Mutating a nanobody against a RelE/ParE family toxin

The target is a RelE/ParE family toxin, or possibly one domain of it, from a type II toxin-antitoxin system of Coriobacteriales.

Target sequence: MPAPRILPAAYEDILNIADYRIREVGPNSAETITNRLLDTSDLLEETPLIGPLHHDPALQSMGYRKLLCGHYVCIYRIVDDIPIVYRVFHESQNYTADFLWEM

Starting binder, a 122-residue nanobody: EVQVVESGGGLVQPGGSLRLSCAASGFKSSNVEAIYGWYRQAPGNQHERVAIIMLDGITKYPDSVKGRFTISRDNAKNTGYLQMNSLKSEDTAVYYCATLYVTGRRFGYLYWGQGTQVTVSS

Structure prediction before any mutation:
Amino acid sequence: MPAPRILPAAYEDILNIADYRIREVGPNSAETITNRLLDTSDLLEETPLIGPLHHDPALQSMGYRKLLCGHYVCIYRIVDDIPIVYRVFHESQNYTADFLWEM
Amino acid sequence: EVQVVESGGGLVQPGGSLRLSCAASGFKSSNVEAIYGWYRQAPGNQHERVAIIMLDGITKYPDSVKGRFTISRDNAKNTGYLQMNSLKSEDTAVYYCATLYVTGRRFGYLYWGQGTQVTVSS
């Protein structure tokens, strides 16, 4: 299985999470969570279906899956055998409406 | 071991210019691509992101520095740059480079440097 791709928007999400952690806790916290998110995404190479289909019917019908990492969720799907990470949200966000809106 | 080193800071008068560099080394492979972000912290303040350049080359700046700071990179040299023009006393801070390196595989980790001091004083 090809290695996962992280889209520019998902990288921006990860960096915004890092920015929040830098401000509220410090650079070491940002490094830890950012690298954990990236390590979790790497699981998709060997186990692309590890994240269940998203519970939201619209996202599910489009093939989107969620992969949890602590309090964060990576939204991804398989396109031409490549796991593609579209966005990374905090689990407390009401992200489903925002993600569908940006489509 | 991967390391990120900032350089180019110093003392400059208001209105002056400085160019900061963010050099990365210790990668197991060559020709990596990177997102570079520049942050600054003055004593008693939180860190503030002042520039970012994404993998696709899109740049973003907060209003406090827009038009004065320009981020760039040279992926062949594993180096990011921050050109700072029209410097003001409120730009005085330690400037840090955060780098997220991506190879042709999934090994993209975030790295931080030790920082370089910029002092704008008459």
């Amino acid at each position: 299985m090809p290695a996962p791709r992280i889209l520019p928007a998902a990288y921006e999400d990860i960096l915004n999470i890092a920015d929040y952690r830098i401000r509220e806790v410090g650079p070491n916290s940002a490094e830890t969570i950012t690298n954990r998110l990236l390590d979790t995404s790497d699981l998709l190479e060997e186990t692309p279906l590890i994240g269940p289909l998203h519970h939201d019917p619209a996202l599910q019908s489009m093939g989107y899956r969620k992969l949890l990492c602590g309090h964060y969720v990576c939204i991804y799907r398989i396109v031409d055998d490549i796991p593609i990470v579209y966005r990374v949200f905090h689990e407390s966000q009401n992200y489903t409406a925002d993600f569908l809106w940006e489509m | 071991e991967v390391q990120v080193v900032e350089s180019g800071g110093g003392l400059v008068q208001p209105g002056g210019s400085l160019r900061l560099s963010c050099a990365a080394s210790g990668f197991k492979s060559s020709n990596v691509e990177a997102i570079y972000g520049w942050y600054r912290q003055a004593p008693g303040n939180q860190h503030e992101r002042v520039a970012i350049i994404m993998l696709d080359g899109i740049t973003k700046y907060p209003d406090s520095v827009k038009g004065r700071f320009t981020i760039s990179r040279d992926n062949a040299k594993n180096t990011g740059y921050l050109q700072m023009n029209s410097l003001k006393s409120e730009d005085t801070a330690v400037y840090y480079c955060a780098t997220l390196y991506v190879t042709g595989r999934r090994f993209g980790y975030l790295y931080w440097g030790q920082g370089t001091q910029v002092t704008v004083s008459s």

The site on the target is mostly helical. It combines nonpolar side chains (Tyr11, Leu15, Ala18, Ile22, Leu38), polar ones (Thr34, Asn35) and several acids (including Glu12, Asp19, Glu31, Asp39 and Asp42), with Ala3 and Pro4 in a loop. Numbering is sequential along each chain and follows no antibody scheme.

All structures and binding outcomes here are computed, and none is measured. Each step mutates the baseline, the best binder so far.

Step 1. Y109G removes a CDR3 ring that lies against target Asn35 and hydrogen-bonds to Asp39. What this does to predicted binding is essentially nothing, and the baseline stays. Glycine only grazes target Asn35 and Leu38, so the tyrosine's contacts seem dispensable.

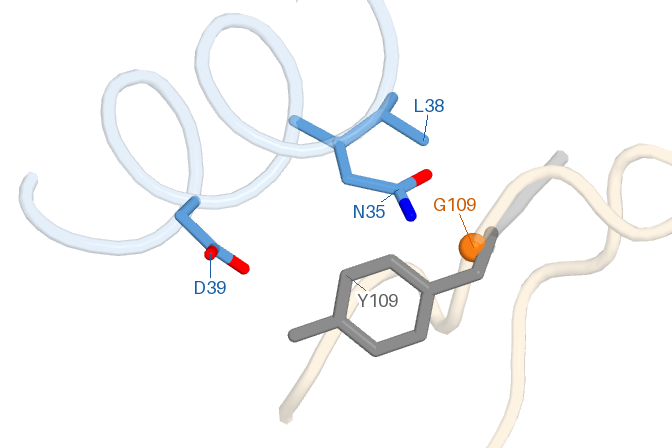
Y109G beside target Asn35, Leu38 and Asp39, with the old side chain gray, the new residue orange and the target blue. Dashes in these pictures mark polar contacts in a single prediction; the text follows the consensus of the predictions, so the two can differ.

Step 2. L110I alters a CDR3 leucine that touches target Thr34 and makes a backbone hydrogen bond to Asn35. Judged against the baseline, it confers diminished predicted binding and is dropped. The complex cannot be placed reliably, so no contacts explain the loss.

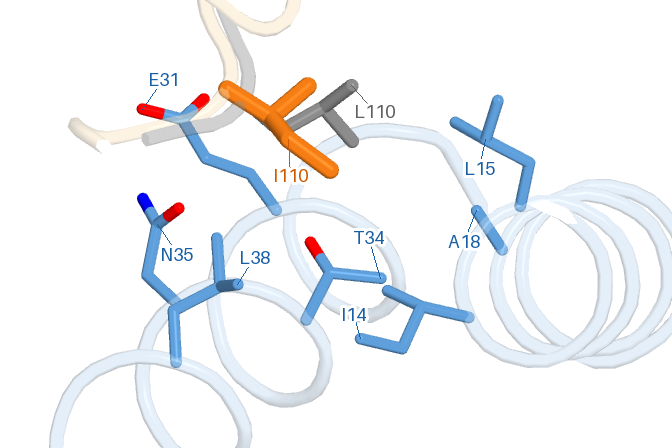
L110I among target Leu15, Ala18, Glu31, Thr34 and Asn35.

Step 3. L100A+R106N+Y109P+L110I changes four CDR3 residues, which between them contact target Tyr11, Thr34, Asn35, Leu38, Asp39 and Asp42. The set is predicted to impair binding severely and is discarded. No dependable pose emerges. L110I, unfavorable alone, may account for part of the damage.

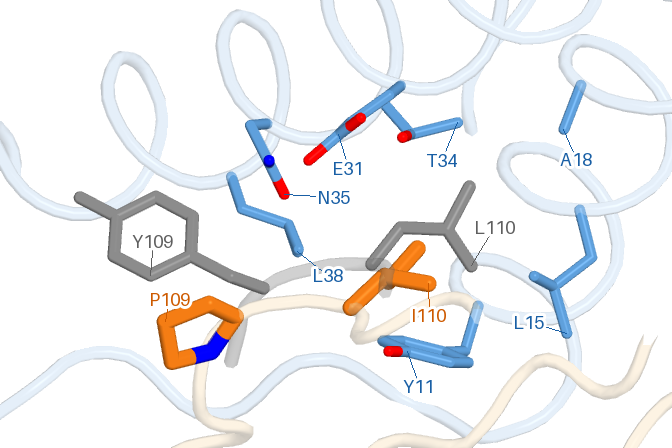
L110I and Y109P near target Tyr11, Thr34, Asn35 and Leu38.

Step 4. D56I replaces a CDR2 aspartate that just brushes target Pro8. Per the model, it probably impairs recognition of the target, so the aspartate stays. The binder's placement is uncertain, leaving the cause open.

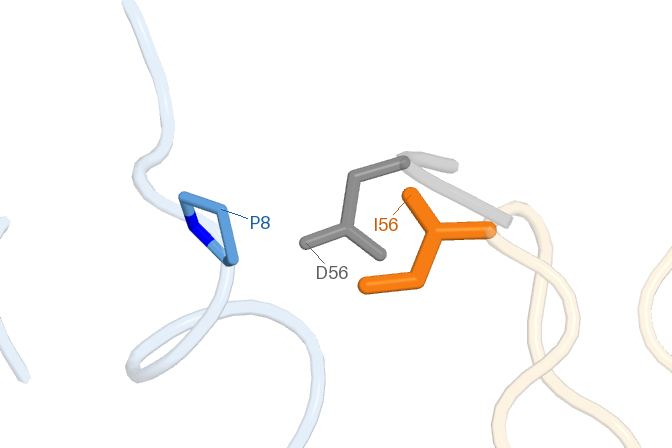
D56I beside target Pro8.

Step 5. L110F puts an aromatic ring in place of the leucine against target Thr34. Modelled engagement with the target intensifies greatly, and this becomes the baseline. Phe110 keeps the leucine's contacts and adds target Ala18 and Glu31, plausibly filling the space between two helices more fully. Binder Phe107 also gains backbone hydrogen bonds to target Tyr11 and Asp42, although bonds to target Asn16 and Asp39 are lost elsewhere.

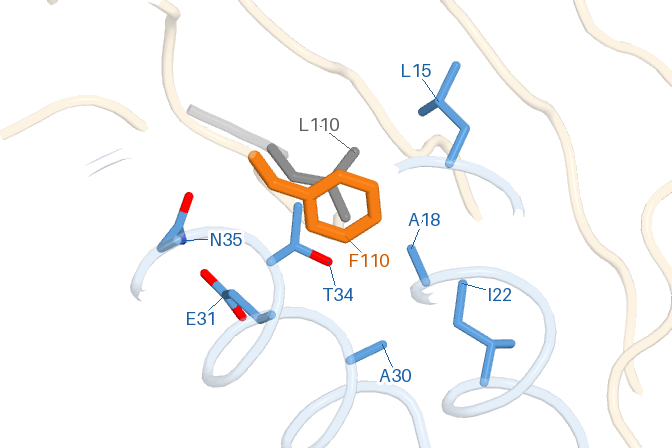
L110F among target Leu15, Ala18, Glu31, Thr34 and Asn35.

Step 6. L100I+F107W+Y109H+Y111F reworks CDR3. Leu100 touches target Tyr11 and Leu38, Phe107 lies along target Pro4 to Ile6, Ser41 and Asp42, and both tyrosines make only glancing contact. What the set does to predicted binding is reduce it sharply, and it is dropped. Ile100 shifts to target Leu15, Trp107 loses the backbone bonds, His109 bonds to target Asp39, and Phe111 makes no lasting contact. The blame cannot be assigned to one mutation.

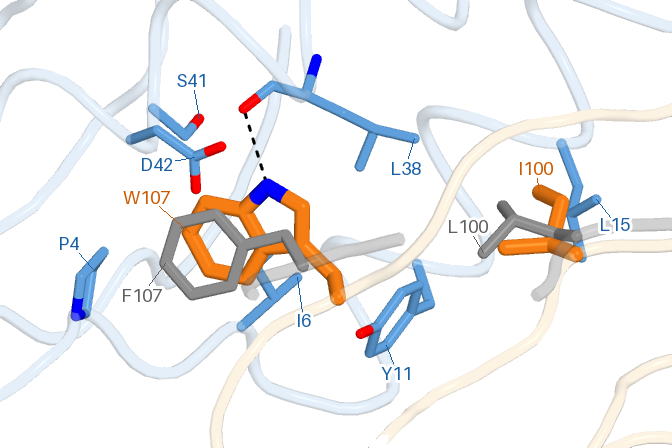
F107W and L100I near target Pro4, Tyr11, Leu15, Leu38 and Asp42.

Step 7. A34I+F107Y+Y109R+F110Y changes a noncontacting CDR1 alanine, the loosely engaged Tyr109, and the phenylalanines against target Pro4 and Ala18. Judged against the baseline, it confers weaker predicted binding and is set aside. Arg109 forms a salt bridge with target Asp39, Tyr110 adds target Leu15, and Tyr107 trades its bonds to target Tyr11 and Asp42 for ones to the Pro4 and Ile6 backbone. Binder Arg105 loses its salt bridge with target Glu45. The net loss could conceal a useful mutation.

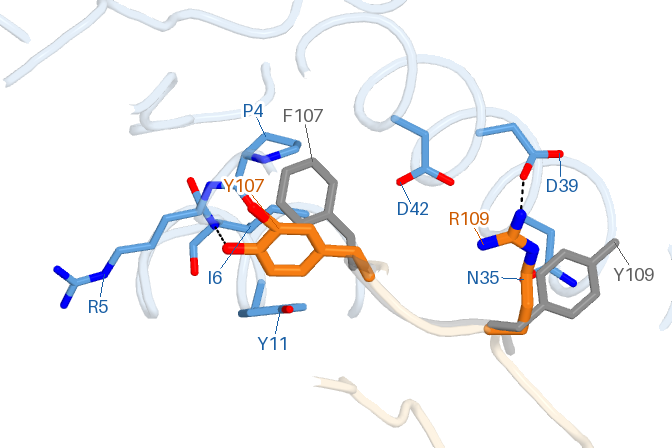
F107Y and Y109R near target Pro4, Ile6, Asn35 and Asp39.

Step 8. R106N+F107Y+Y109S+F110M replaces the arginine paired with target Asp42, along with three CDR3 rings near target Pro4, Asn35 and Ala18. In the model it probably impairs binding heavily, and the baseline holds. Met110 preserves the phenylalanine's contacts, but Asn106 disengages and Tyr107 leaves the target's Pro4 stretch for Glu45. Displacement of the loop may contribute.

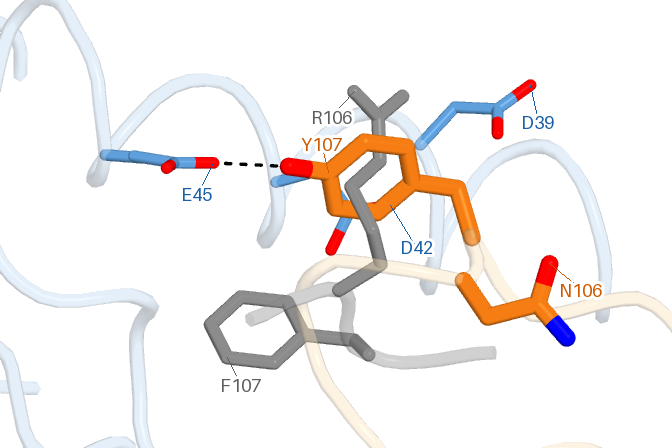
F107Y and R106N near target Asp39, Asp42 and Glu45, with the old binder overlaid on the new pose.

Step 9. L55P replaces a CDR2 leucine resting on target Tyr11. Per the model, recognition suffers badly, so leucine stays. Proline still touches that tyrosine, but binder Phe107 loses its backbone bond to it. Proline's restricted backbone may distort CDR2 and shift the wider fit.

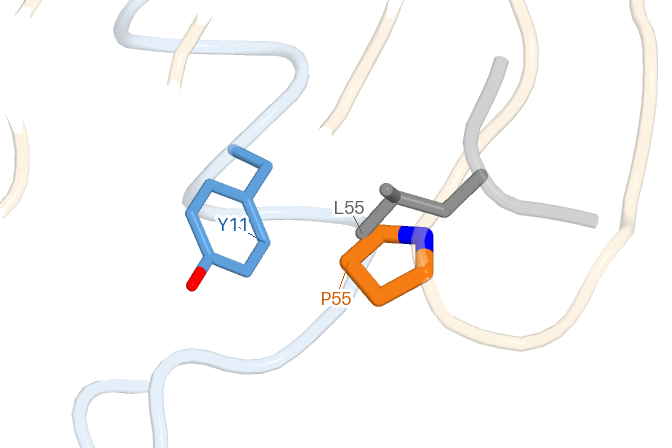
L55P beside target Tyr11.

Step 10. F107W enlarges the ring lying along target Pro4 to Ile6, Ser41 and Asp42. Predicted engagement fades, and the mutation is dropped. Tryptophan settles against target Ile6, Tyr11 and Leu38 without either backbone bond, suggesting that its bulk repositions the loop.

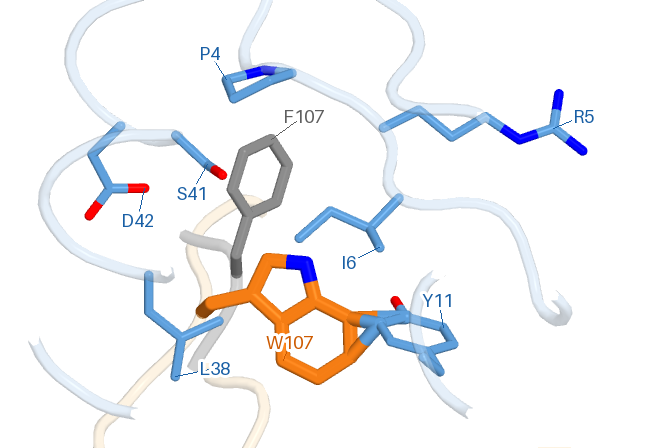
F107W among target Pro4, Ile6, Tyr11, Leu38 and Asp42.

Step 11. Y109R replaces a tyrosine that now only skims target Asn35 and Leu38. What this does to predicted binding is improve it, and the variant becomes the baseline. Arg109 lies against target Asn35 and forms a salt bridge with Asp39. A long, positive side chain appears to suit this acidic patch, a benefit apparently masked in step 7.

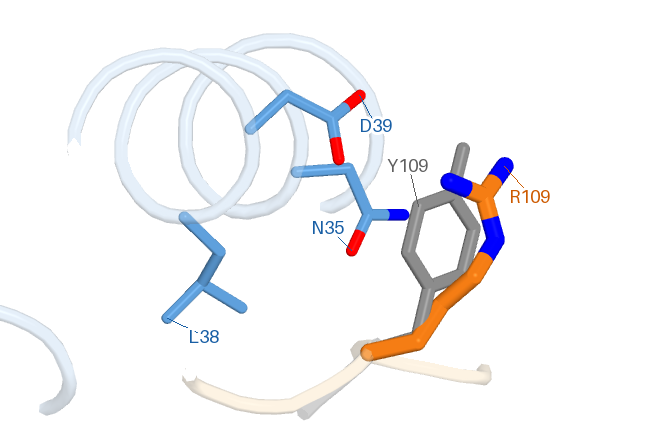
Y109R beside target Asn35, Leu38 and Asp39.

Step 12. F107R puts a charge in place of the ring between target Pro4 and Asp42. Judged against the baseline, it confers no clear change in predicted binding and is not kept. Arg107 pairs with target Asp42 while binder Arg106 loses that pairing, so one salt bridge may simply replace another. Why the lost ring contacts cost so little is unclear.

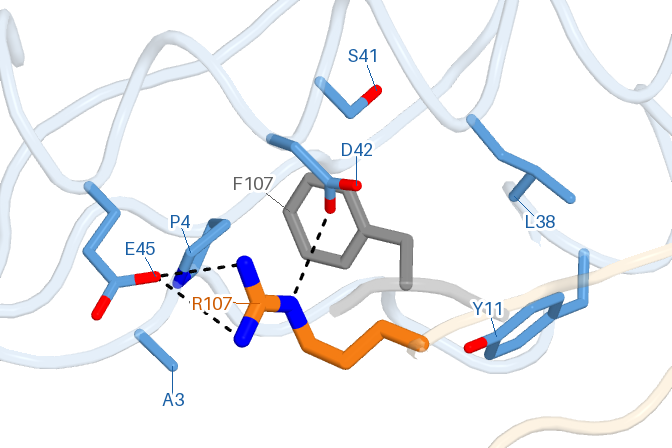
F107R near target Pro4, Tyr11, Ser41 and Asp42.

Step 13. V102I lengthens a CDR3 valine touching target Tyr11. It probably makes no difference to modelled binding, and the baseline stays. Isoleucine meets the same tyrosine, and its extra carbon finds no new partner.

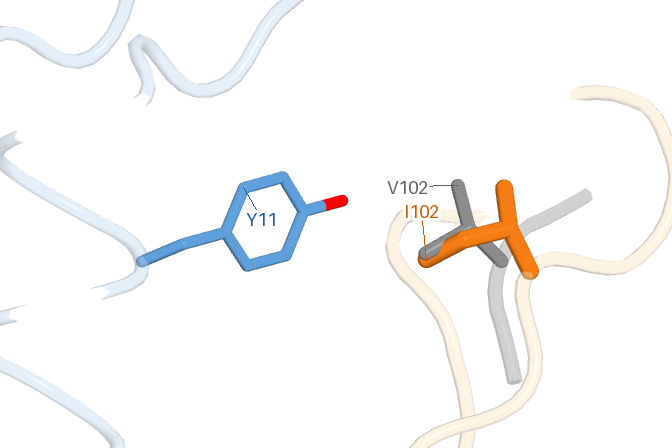
V102I beside target Tyr11.

Step 14. F110W enlarges the ring seated on target Ala18, Glu31 and Thr34. Per the model, it greatly impairs recognition, so phenylalanine remains. Tryptophan touches target Leu15 and Thr34 but gives up Ala18, Glu31 and the backbone bond to Asn35. It seems too large for this space.

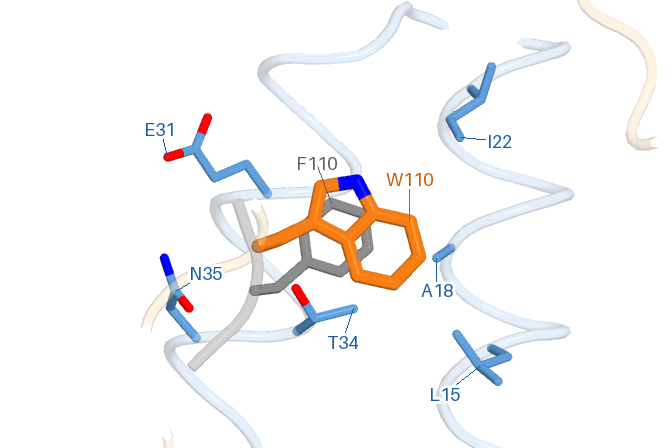
F110W among target Leu15, Ala18, Glu31, Thr34 and Asn35.

Step 15. F110L returns that same ring, between target Ala18 and Thr34, to the original leucine. Predicted engagement fades steeply, and the reversal is dropped. Contacts with target Ala18 and Glu31 vanish, as do both backbone bonds of binder Phe107. This mirrors step 5 and suggests that Phe110 also helps position its loop.

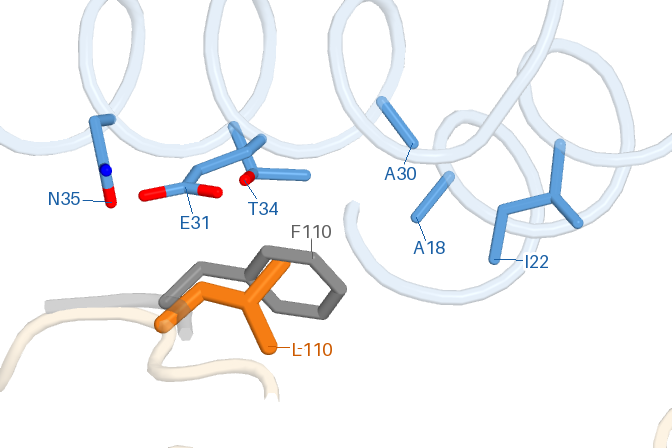
F110L among target Ala18, Glu31, Thr34 and Asn35.

Step 16. R106Y removes an arginine now bridging target Asp39 and Asp42. Its effect on predicted binding is essentially nil, and the baseline stays. Tyrosine only brushes target Asp42 and Glu45, so those salt bridges seem to add little, perhaps because pairing charges costs them favorable contact with water.

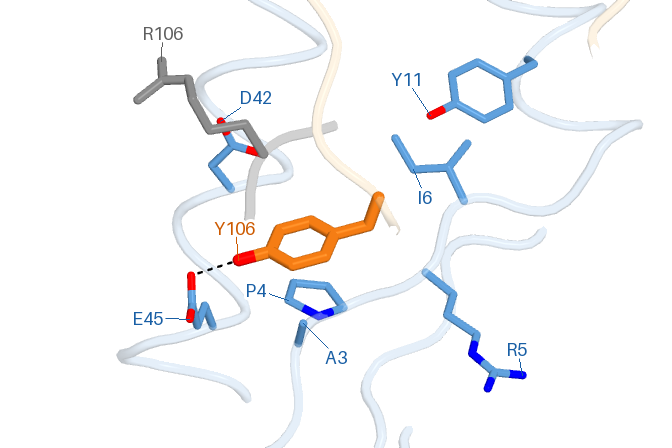
R106Y near target Ala3, Pro4, Asp42 and Glu45, with the old binder overlaid on the new pose.

Step 17. L100F enlarges the leucine against target Tyr11 and Leu38. Judged against the baseline, it confers diminished predicted binding and is discarded. The ring meets target Leu15 and Thr34 instead, and binder Phe107 loses its backbone bond to target Tyr11. Leucine's shape probably fits better.

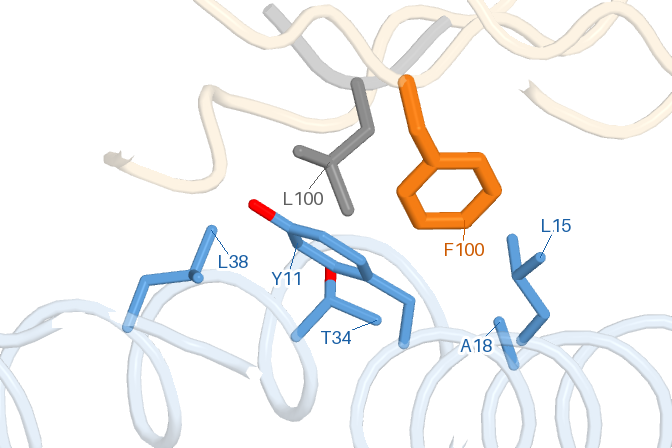
L100F among target Tyr11, Leu15, Thr34 and Leu38.

Step 18. V102I+R105G+R106Y+G108A changes the valine on target Tyr11, the arginines paired with target Glu45, Asp39 and Asp42, and a glycine grazing target Leu38. The set is predicted to improve binding and becomes the baseline. Ile102 keeps its contact and Gly105 disengages. Tyr106 now rests on target Ala3 and Pro4 and hydrogen-bonds to Asp42, while Ala108 presses against target Leu38. Since V102I and R106Y are each neutral alone, the gain presumably comes from the other two mutations or from the combination, perhaps through a reshaped loop.

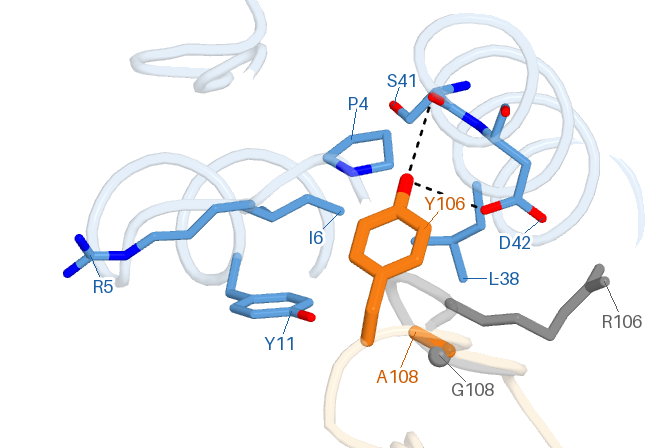
R106Y and G108A near target Pro4, Tyr11, Leu38 and Asp42, with the old binder overlaid on the new pose.

Step 19. K28T replaces a CDR1 lysine with no persistent target contact. Per the model, it probably leaves recognition intact, and it is not kept. Threonine also sits away from the target, which likely explains the indifference.

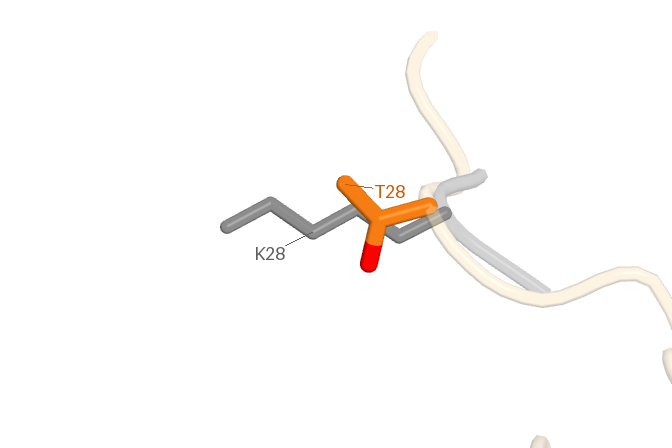
K28T, with no target residue near enough to draw.

The best design comes from step 18 and carries V102I+R105G+R106Y+G108A+Y109R+L110F. It is predicted to bind far better than the start, with a confidently modelled interface.

Final sequence: EVQVVESGGGLVQPGGSLRLSCAASGFKSSNVEAIYGWYRQAPGNQHERVAIIMLDGITKYPDSVKGRFTISRDNAKNTGYLQMNSLKSEDTAVYYCATLYITGGYFARFYWGQGTQVTVSS

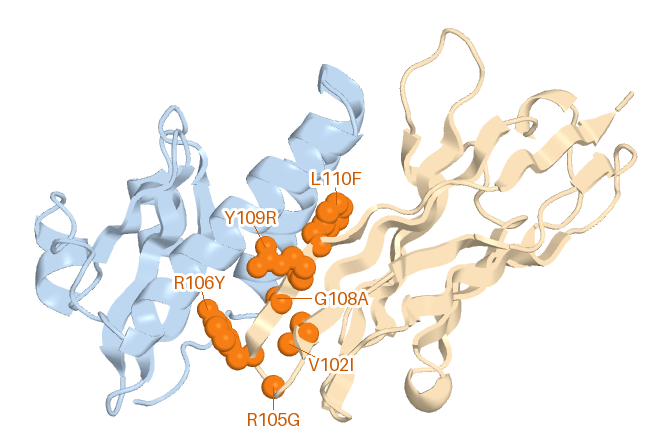
The whole final complex, with the target pale blue, the binder pale orange and side chains that differ from the start as orange spheres.

Above all, the predictions favor phenylalanine at binder position 110, set among target Leu15, Ala18, Glu31 and Thr34, followed by arginine at binder position 109 to pair with target Asp39. They favor binder Ile102, Gly105, Tyr106 and Ala108 as a group, and keeping binder Leu55 and Leu100 against target Tyr11. The rest of the modelled interface is untested by mutation: binder Tyr39, His47 and Trp112 surround target Ile22, binder Ile35 and Met54 cover target Leu15, and binder Lys60 pairs with target Glu12.

On the binder, the predictions argue against leucine, isoleucine or tryptophan at 110, phenylalanine at 100, tryptophan at 107, proline at 55 and isoleucine at 56. Although the site is acidic, positive charge is not favored everywhere: arginine helps at 109, but adding it at 107 or removing it at 106 changes little. What this target appears to want is closely sized nonpolar packing with a well-placed salt bridge beside it.